# Designing an antibody against the toxin RelE

The target is RelE from Pseudomonadota, the toxin of a bacterial toxin–antitoxin module.

Target sequence: MHIISRTKILQAQRDFTDCSGALEQWYRLTKRVQWQNFAEVKACFPAVDKVGDKYVFDVGGNKLRLIAAIHFNTGKVFVRAVMTHKAYDRGDWK

Starting antibody Fv: VH: QVQLVQSGAELKKPGASVKLSCKASGYKFTYYTISWVKQATGQGLEWIGEIFALFNLIYYNEKFKGRATLTADKSTSTAYMELRSLRSEDSAVYFCARAQFMLPFDIWGTGTTVTVSS VL: DIQMTQSPSSLSASVGDRVTITCKASDHNGYFFAWYQQKPGQAPRLLISGYSNRDTGVPSRFSGSGTGKDYTLTISSLQPEDFATYYCQQFSFFSRTFGGGTKVEIK

Backbone model:
């Protein structure tokens, strides 16, 4: 997938240094695959959830949520936000 | 029923190659990984590598990189591990194991014994 | 790559004993964890995923715990069928590493 943007991942790695390795691994795997549908996303990331038109990834062993839009037809992943699971549960991403 | 059926025992000479098979049934083969795990007699478990057939993603333990080759045949739901330039320390039981990506091994084959002797 | 230190390498215990096995990882950031049981002549069996999640059909006498890099498997009351070798495993998207194993023997 083409990830938009690496800048948001780098900022998240600076903001959440204890999850920097997990964010790097998410980025590296996502860059190497071509997802055609949600079932294929779930095959890579079994804990991924679809919430409305967004995809919510568990990163760093339940520490972070990575919220993305995925355009399967163009092979693009738009990183919308990266936050703590507590901030996510409050709805701060809506 | 989910199963991994492994090929029969192999007797080889040093310097030869062996190609082991692991046939999967009862699930969607390409949506799970197949790993290969070595266990020499009376020894621990050593991960060799993993194949994710859906995306043709293949990862190796550095110790085996250059000697081991993982492949899969999607049409027969079969994973293969080839080990080249066999040595006596390659004598072991070789397991295949299934996982969902990033999850523990939930299904194991029964193992294939490889004996390398002069 | 991750390094796993599993201890002890072996132990002798009696039926009914409480048994504790530990693994220490060199790193845990971006990694996942599991415990396996292996009886002689058999393939390994999954016991625990993550710190404490028992797999389906695993008896409740098996429990996992841990924080950060430190992982513990506990058998609260050892049964005759629990004499086996136990392995920890840490893994990422790209690699898997087993601990050296702990052989639990009857005393």
């Amino acid at each position: 997938m083409h990830i938009i943007s690496r800048t948001k991942i780098l900022q998240a790695q600076r903001d959440f240094t204890d999850c920097s390795g997990a964010l790097e691994q998410w980025y590296r795997l996502t860059k190497r695959v071509q997802w055609q549908n949600f079932a294929e996303v779930k095959a890579c990331f079994p804990a991924v959830d679809k919430v409305g038109d967004k995809y919510v990834f568990d990163v760093g062993g339940n520490k972070l949520r990575l919220i993305a839009a995925i355009h399967f037809n163009t092979g693009k992943v738009f990183v919308r936000a990266v936050m703590t699971h507590k901030a996510y549960d409050r709805g701060d991403w809506k | 029923q989910v199963q991994l059926v492994q090929s029969g025992a192999e007797l080889k000479k040093p310097g030869a190659s062996v190609k082991l098979s692991c046939k999967a049934s009862g699930y969607k083969f390409t949506y799970y990984t197949i790993s290969w795990v070595k266990q020499a007699t009376g020894q621990g478990l050593e991960w060799i590598g993993e194949i994710f057939a859906l995306f043709n993603l293949i990862y190796y333990n550095e110790k085996f990189k250059g000697r081991a080759t993982l492949t899969a045949d999607k049409s027969t739901s079969t994973a293969y591990m080839e080990l080249r330039s066999l040595r006596s320390e390659d004598s072991a039981v070789y397991f295949c194991a299934r996982a969902q990506f990033m999850l523990p091994f939930d299904i194991w084959g029964t193992g294939t014994t490889v004996t390398v002797s002069s | 790559d991750i390094q796993m230190t599993q201890s002890p390498s072996s132990l002798s215990a009696s039926v009914g004993d409480r048994v504790t096995i530990t693994c220490k990882a060199s790193d845990h950031n971006g990694y996942f964890f599991a415990w396996y049981q292996q009886k002689p002549g058999q393939a390994p069996r999954l016991l625990i995923s993550g710190y404490s999640n028992r797999d389906t059909g695993v008896p409740s006498r098996f429990s996992g715990s841990g924080t950060g890099k430190d992982y513990t498997l506990t058998i609260s009351s050892l049964q005759p069928e629990d004499f086996a070798t136990y392995y920890c495993q840490q893994f990422s998207f790209f690699s898997r590493t087993f601990g050296g194993g702990t052989k639990v023997e009857i005393k």

The site spans helices bearing target Q25, L29, A43 and C44, plus neighbouring loops. Numbering runs sequentially along each chain, not by an antibody scheme. All structures and binding effects here are computational judgements, not measurements.

## Trial 1

Problem: Is heavy-chain L57→R, in CDR-H2, a help, a hindrance or neither?

Solution: A large predicted hindrance. Leucine grazes target L29, V33 and R32, while arginine grazes only R32. Repulsion between the arginines may contribute.

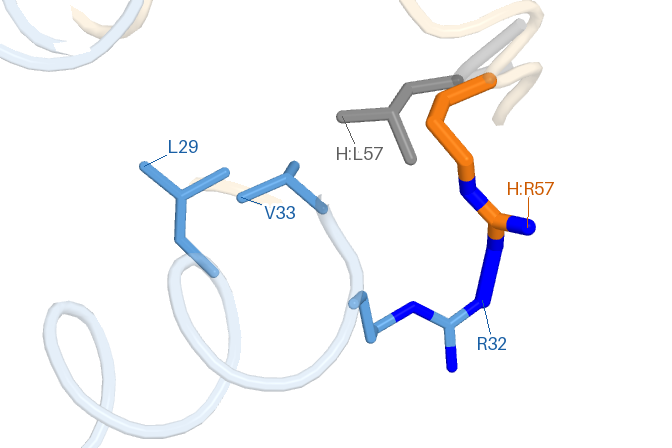
Heavy-chain L57→R, with the old side chain gray, the new orange, and target L29, R32 and V33 blue. The close-ups each come from a single predicted structure, whose polar contacts are dashed; the discussion ignores those that don't recur across predictions.

## Trial 2

Problem: Categorise heavy-chain Y31→Q, in CDR-H1: affinity-enhancing, affinity-reducing or affinity-neutral?

Solution: Affinity-reducing, as modelled. Tyrosine rests against target A39, E40 and A43, whereas glutamine finds no lasting contact. This alanine-rich surface probably suits a broad ring.

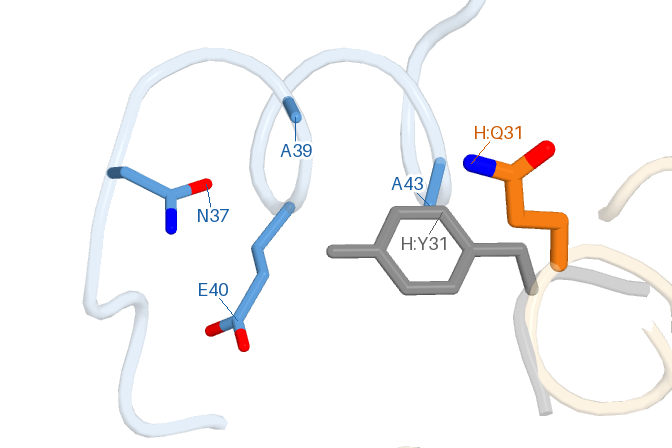
Heavy-chain Y31→Q beside target A39, E40 and A43.

## Trial 3

Problem: If I introduce heavy-chain Y31→L + light-chain G30→D + light-chain F94→W, does predicted binding go down?

Solution: Yes, it drops. The CDR-L1 aspartate adds hydrogen bonds to the backbone of target G21 and A22. However, leucine only brushes target A43, and the CDR-L3 tryptophan keeps target R28 but loses Q25. No replacement can be blamed individually.

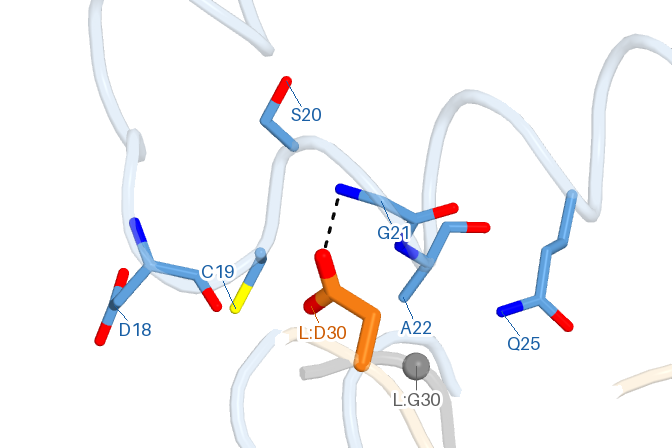
Light-chain G30→D beside target G21, A22 and Q25.

## Trial 4

Problem: What is your verdict on heavy-chain F52→W + light-chain F93→E?

Solution: Neither help nor hindrance, by prediction. The CDR-H2 tryptophan trades target A43 for L29 and V33, while the CDR-L3 glutamate gives up target Q25, W26, L29 and F45. The antibody shifts position, and fresh contacts may offset the losses.

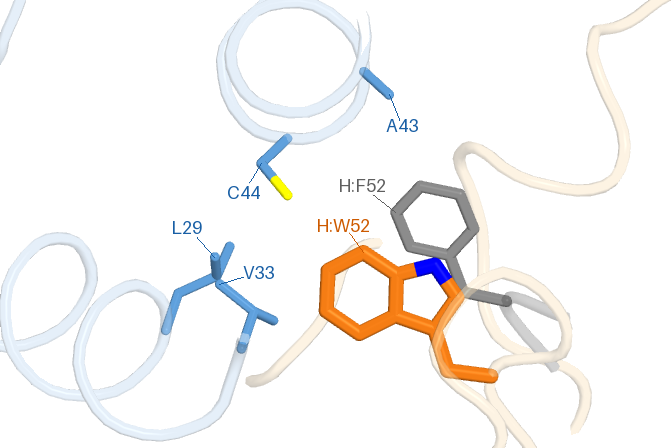
Heavy-chain F52→W among target L29, V33, A43 and C44.

## Trial 5

Problem: How would you categorise heavy-chain L54→F + light-chain F94→W?

Solution: Strongly affinity-reducing, as computed. The original leucine meets target E40, and the original phenylalanine meets target Q25 and R28. The variant cannot be placed reliably, so contacts cannot explain the drop.

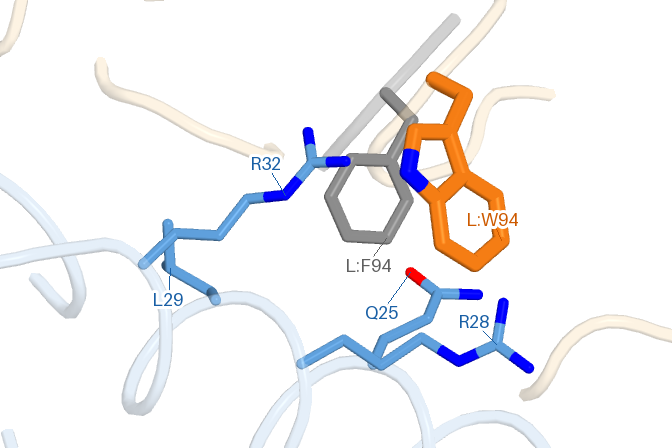
Light-chain F94→W with target Q25, R28, L29 and R32.

## Trial 6

Problem: Does heavy-chain Y31→A + light-chain Y31→E lower predicted binding?

Solution: Yes, it falls. Alanine abandons target A39, E40 and A43, echoing trial 2. Glutamate exchanges a faint touch on target Q25 for faint ones on G60 and G61. Either lost ring could matter.

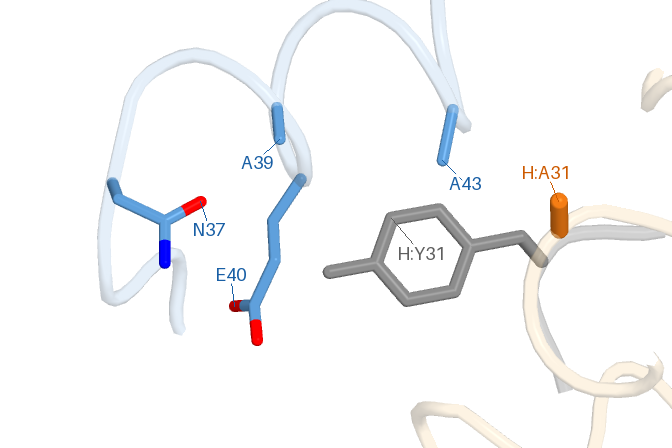
Heavy-chain Y31→A beside target A39, E40 and A43.

## Trial 7

Problem: Does light-chain N29→I, in CDR-L1, help or hinder?

Solution: Neither, really, in the prediction. Asparagine hydrogen-bonds to the backbone of target D18 and touches C19; isoleucine holds neither. New contacts, including light-chain Y31 with target G61, may compensate.

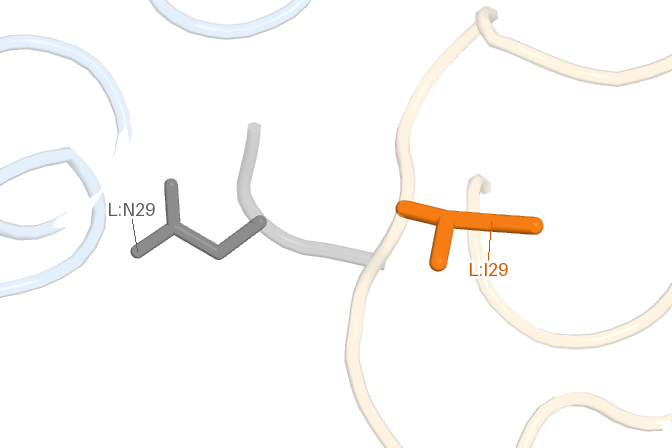
Light-chain N29→I, with the old binder overlaid on the new pose.

## Trial 8

Problem: Is light-chain N29→M affinity-enhancing, affinity-reducing or affinity-neutral?

Solution: Affinity-neutral, as modelled. Methionine produces the same losses and gains as isoleucine, suggesting that asparagine's hydrogen bond is dispensable.

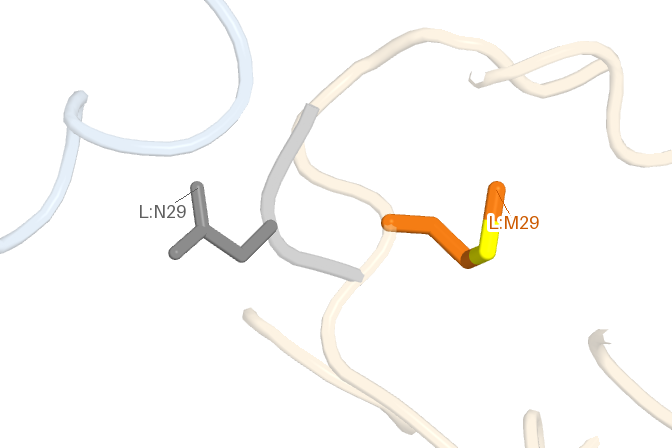
Light-chain N29→M, with the old binder superimposed on the new pose.

## Trial 9

Problem: If I introduce light-chain S92→L, in CDR-L3, does predicted binding go down?

Solution: No, it goes up, and this becomes the running best. Leucine presses against target Q25, which serine only skims. Light-chain Y31 gains target G60 and G61, and light-chain F32 gains target A22. This broader packing apparently outweighs the losses, including light-chain G30's backbone hydrogen bond to target Q25.

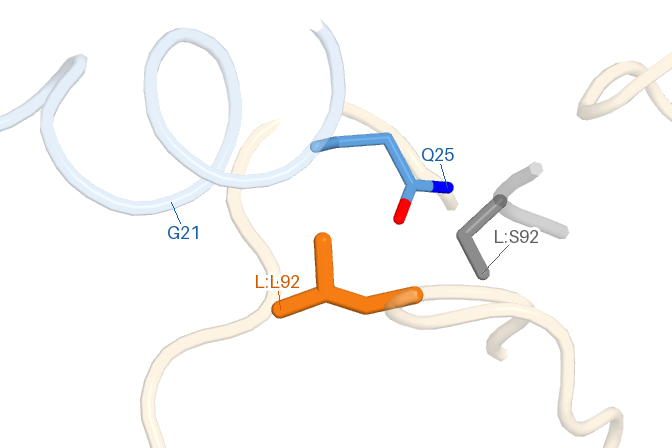
Light-chain S92→L beside target G21 and Q25.

## Trial 10

Problem: Your verdict on heavy-chain L54→K, in CDR-H2: help, hindrance or neither?

Solution: A predicted hindrance. Lysine keeps leucine's contact with target E40 and adds a salt bridge, so contacts alone do not explain this. Pairing the charges may not repay the cost of stripping away their water.

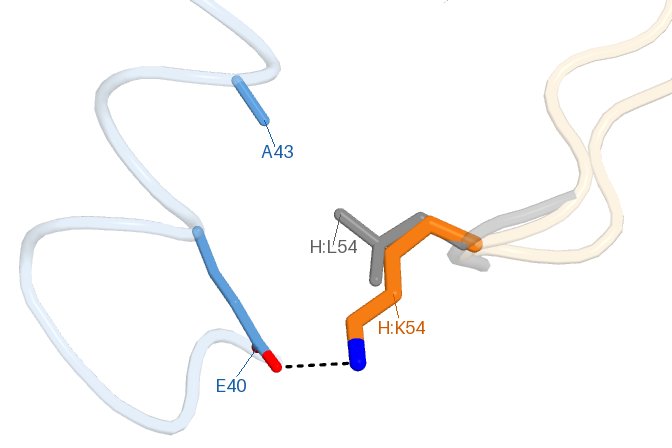
Heavy-chain L54→K beside target E40 and A43.

## Trial 11

Problem: Which category fits heavy-chain Y31→F + heavy-chain Y59→K + light-chain Y51→R?

Solution: Affinity-reducing, by prediction. Phenylalanine retains target A39 and A43, lysine still grazes target R32, and the CDR-L2 position still lacks stable contact. Elsewhere, light-chain Y31 loses target G60 and G61, which may matter, but the replacement responsible is unclear.

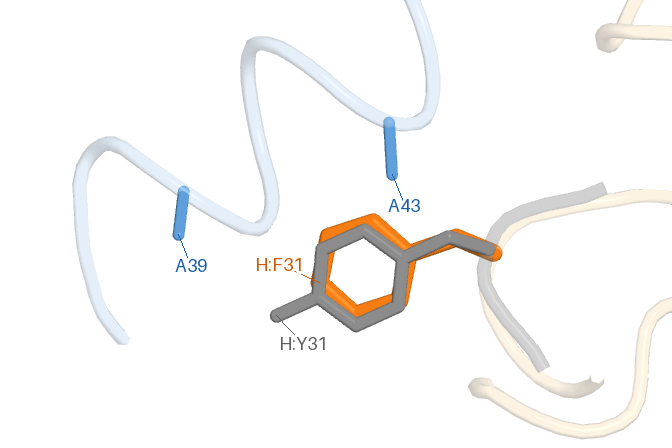
Heavy-chain Y31→F beside target A39 and A43.

## Trial 12

Problem: Does predicted binding fall with light-chain Y31→G?

Solution: Yes, it drops. This CDR-L1 tyrosine lies against target G60 and G61, and glycine loses both. The target's glycines leave their backbone exposed, probably a good seat for a flat ring.

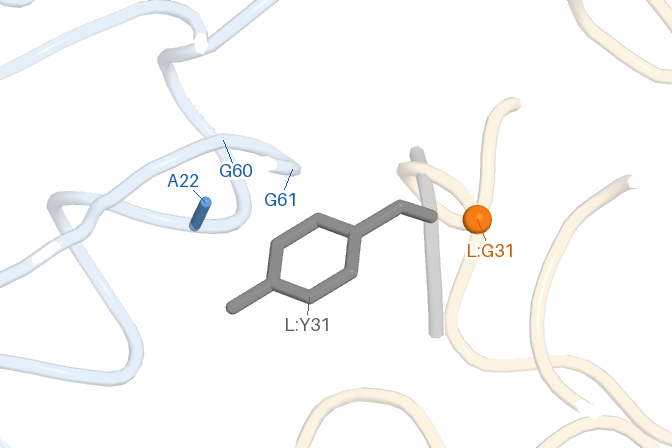
Light-chain Y31→G near target A22, G60 and G61.

## Trial 13

Problem: Is heavy-chain F101→P + heavy-chain M102→F, in CDR-H3, a help, a hindrance or neither?

Solution: A predicted help, and both join the running best. Proline keeps target L29 and adds C44. Phenylalanine keeps methionine's contacts with target Q25 and F45 and adds L29. Heavy-chain Y59 also gains a hydrogen bond to target R32. Proline may stiffen the loop while the aromatic ring fills a hydrophobic patch, but their contributions are not separated.

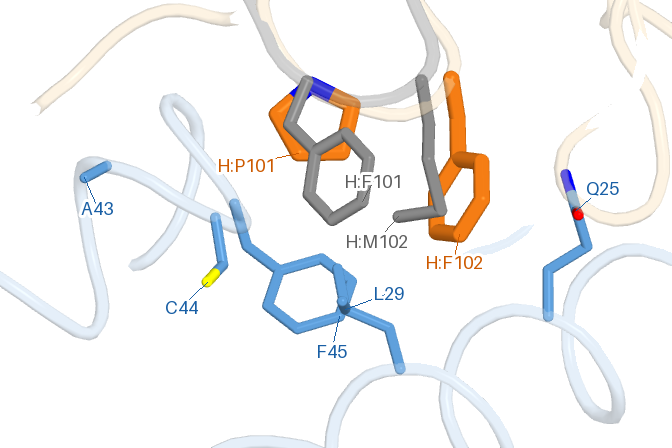
Heavy-chain F101→P + heavy-chain M102→F among target Q25, L29, C44 and F45.

## Trial 14

Problem: How would you classify light-chain G30→E + light-chain F32→Y + light-chain F93→I?

Solution: Affinity-enhancing, as computed, and all three enter the running best. Where glycine has no lasting contact, glutamate reaches target D18 and C19 and hydrogen-bonds to the backbone of G21 and A22. A negative charge often suits such a helix start.

Tyrosine keeps target A22 and Q25 and adds hydrogen bonds to Q25 and the G60 backbone, plausibly through its hydroxyl. Isoleucine trades packing against target E24, Q25 and R28 for G21, retaining its backbone bond to Q25. The credit belongs to the set.

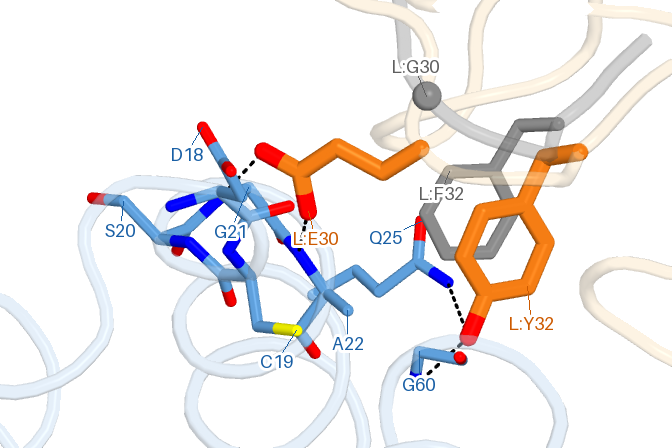
Light-chain G30→E + light-chain F32→Y near target D18, G21, A22, Q25 and G60.

## Trial 15

Problem: If I introduce heavy-chain L57→Y + light-chain Y31→V + light-chain Y32→M, does predicted binding go down?

Solution: Yes, it weakens. The new tyrosine meets target R32, as leucine does. Valine loses target G60 and G61, while methionine forfeits both hydrogen bonds and merely brushes target Q25. The missing CDR-L1 rings are the likeliest cause.

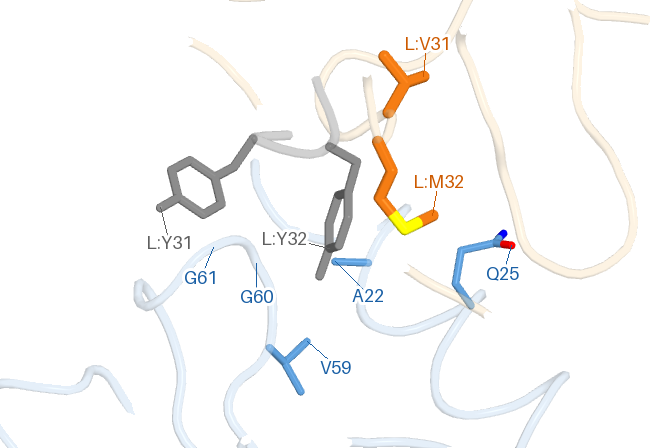
Light-chain Y31→V + light-chain Y32→M near target A22, Q25, G60 and G61.

## Trial 16

Problem: What is your verdict on light-chain Y32→R?

Solution: An expected hindrance. Arginine still hydrogen-bonds to target Q25 but loses A22 and G60. Tyrosine's value seems to lie in bridging the helix and the glycine loop.

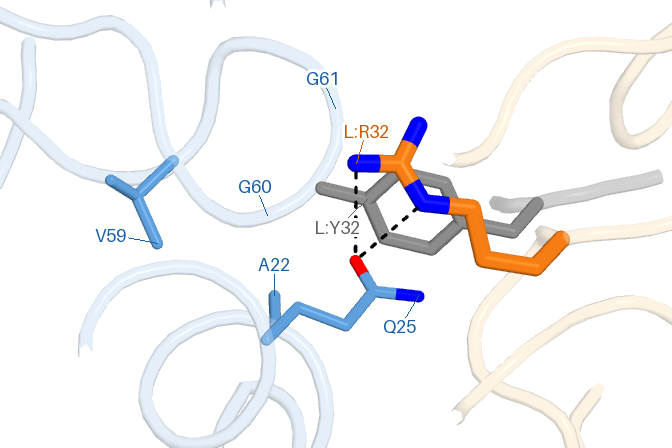
Light-chain Y32→R beside target A22, Q25 and G60.

## Trial 17

Problem: Is heavy-chain F55→L + light-chain L92→E affinity-enhancing, affinity-reducing or affinity-neutral?

Solution: Sharply affinity-reducing, as modelled. The CDR-H2 phenylalanine covers target V33, W35 and C44, while leucine reaches only V33. Glutamate swaps packing against target G21 for a hydrogen bond to Q25, and light-chain E30 loses packing against target C19 and G21. Reduced hydrophobic cover and neighbouring negative charges could both contribute.

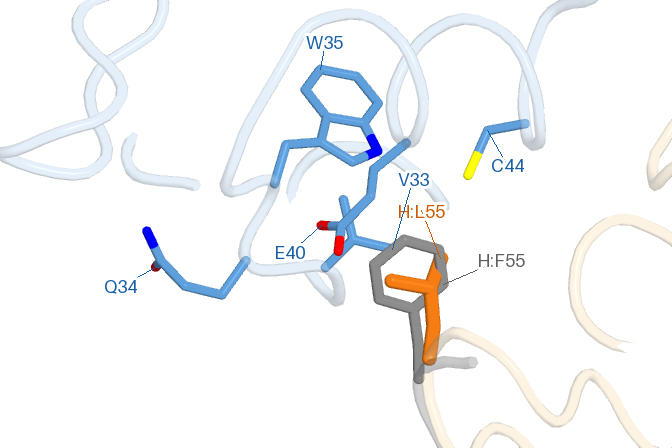
Heavy-chain F55→L beside target V33, W35 and C44.

## What this target wants

The overall best comes from trial 14, with a confidently modelled interface and far better predicted binding than the start. It carries heavy-chain F101→P + M102→F and light-chain G30→E + F32→Y + S92→L + F93→I.

Final sequence: VH: QVQLVQSGAELKKPGASVKLSCKASGYKFTYYTISWVKQATGQGLEWIGEIFALFNLIYYNEKFKGRATLTADKSTSTAYMELRSLRSEDSAVYFCARAQPFLPFDIWGTGTTVTVSS VL: DIQMTQSPSSLSASVGDRVTITCKASDHNEYYFAWYQQKPGQAPRLLISGYSNRDTGVPSRFSGSGTGKDYTLTISSLQPEDFATYYCQQFLIFSRTFGGGTKVEIK

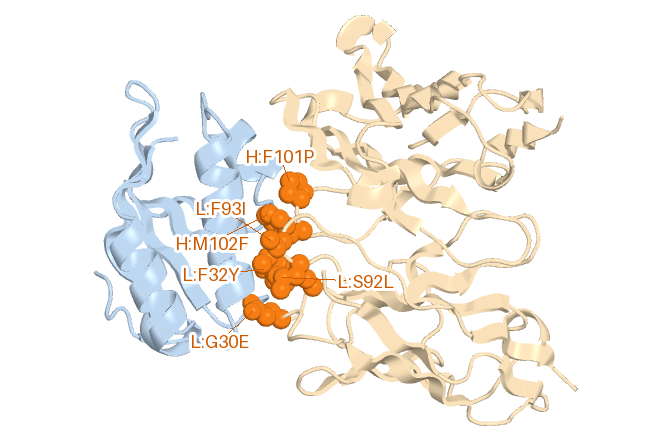
The final complex, with the target pale blue, the binder pale orange and replaced side chains as orange spheres.

The predictions favor broad nonpolar coverage: heavy-chain Y31 over target A39 and A43, heavy-chain F55 over target V33, W35 and C44, and heavy-chain P101 and F102 together around target L29.

They also favor tyrosines at light-chain 31 and 32, spanning the target's glycine loop and Q25, and leucine at light-chain 92. Light-chain E30 at the helix start and light-chain I93 are supported only as part of a set, while light-chain 29 tolerates change.

They argue against removing the rings at heavy-chain 31 or light-chain 31 and 32, and against positive charges at heavy-chain 54 or 57, even where a salt bridge forms.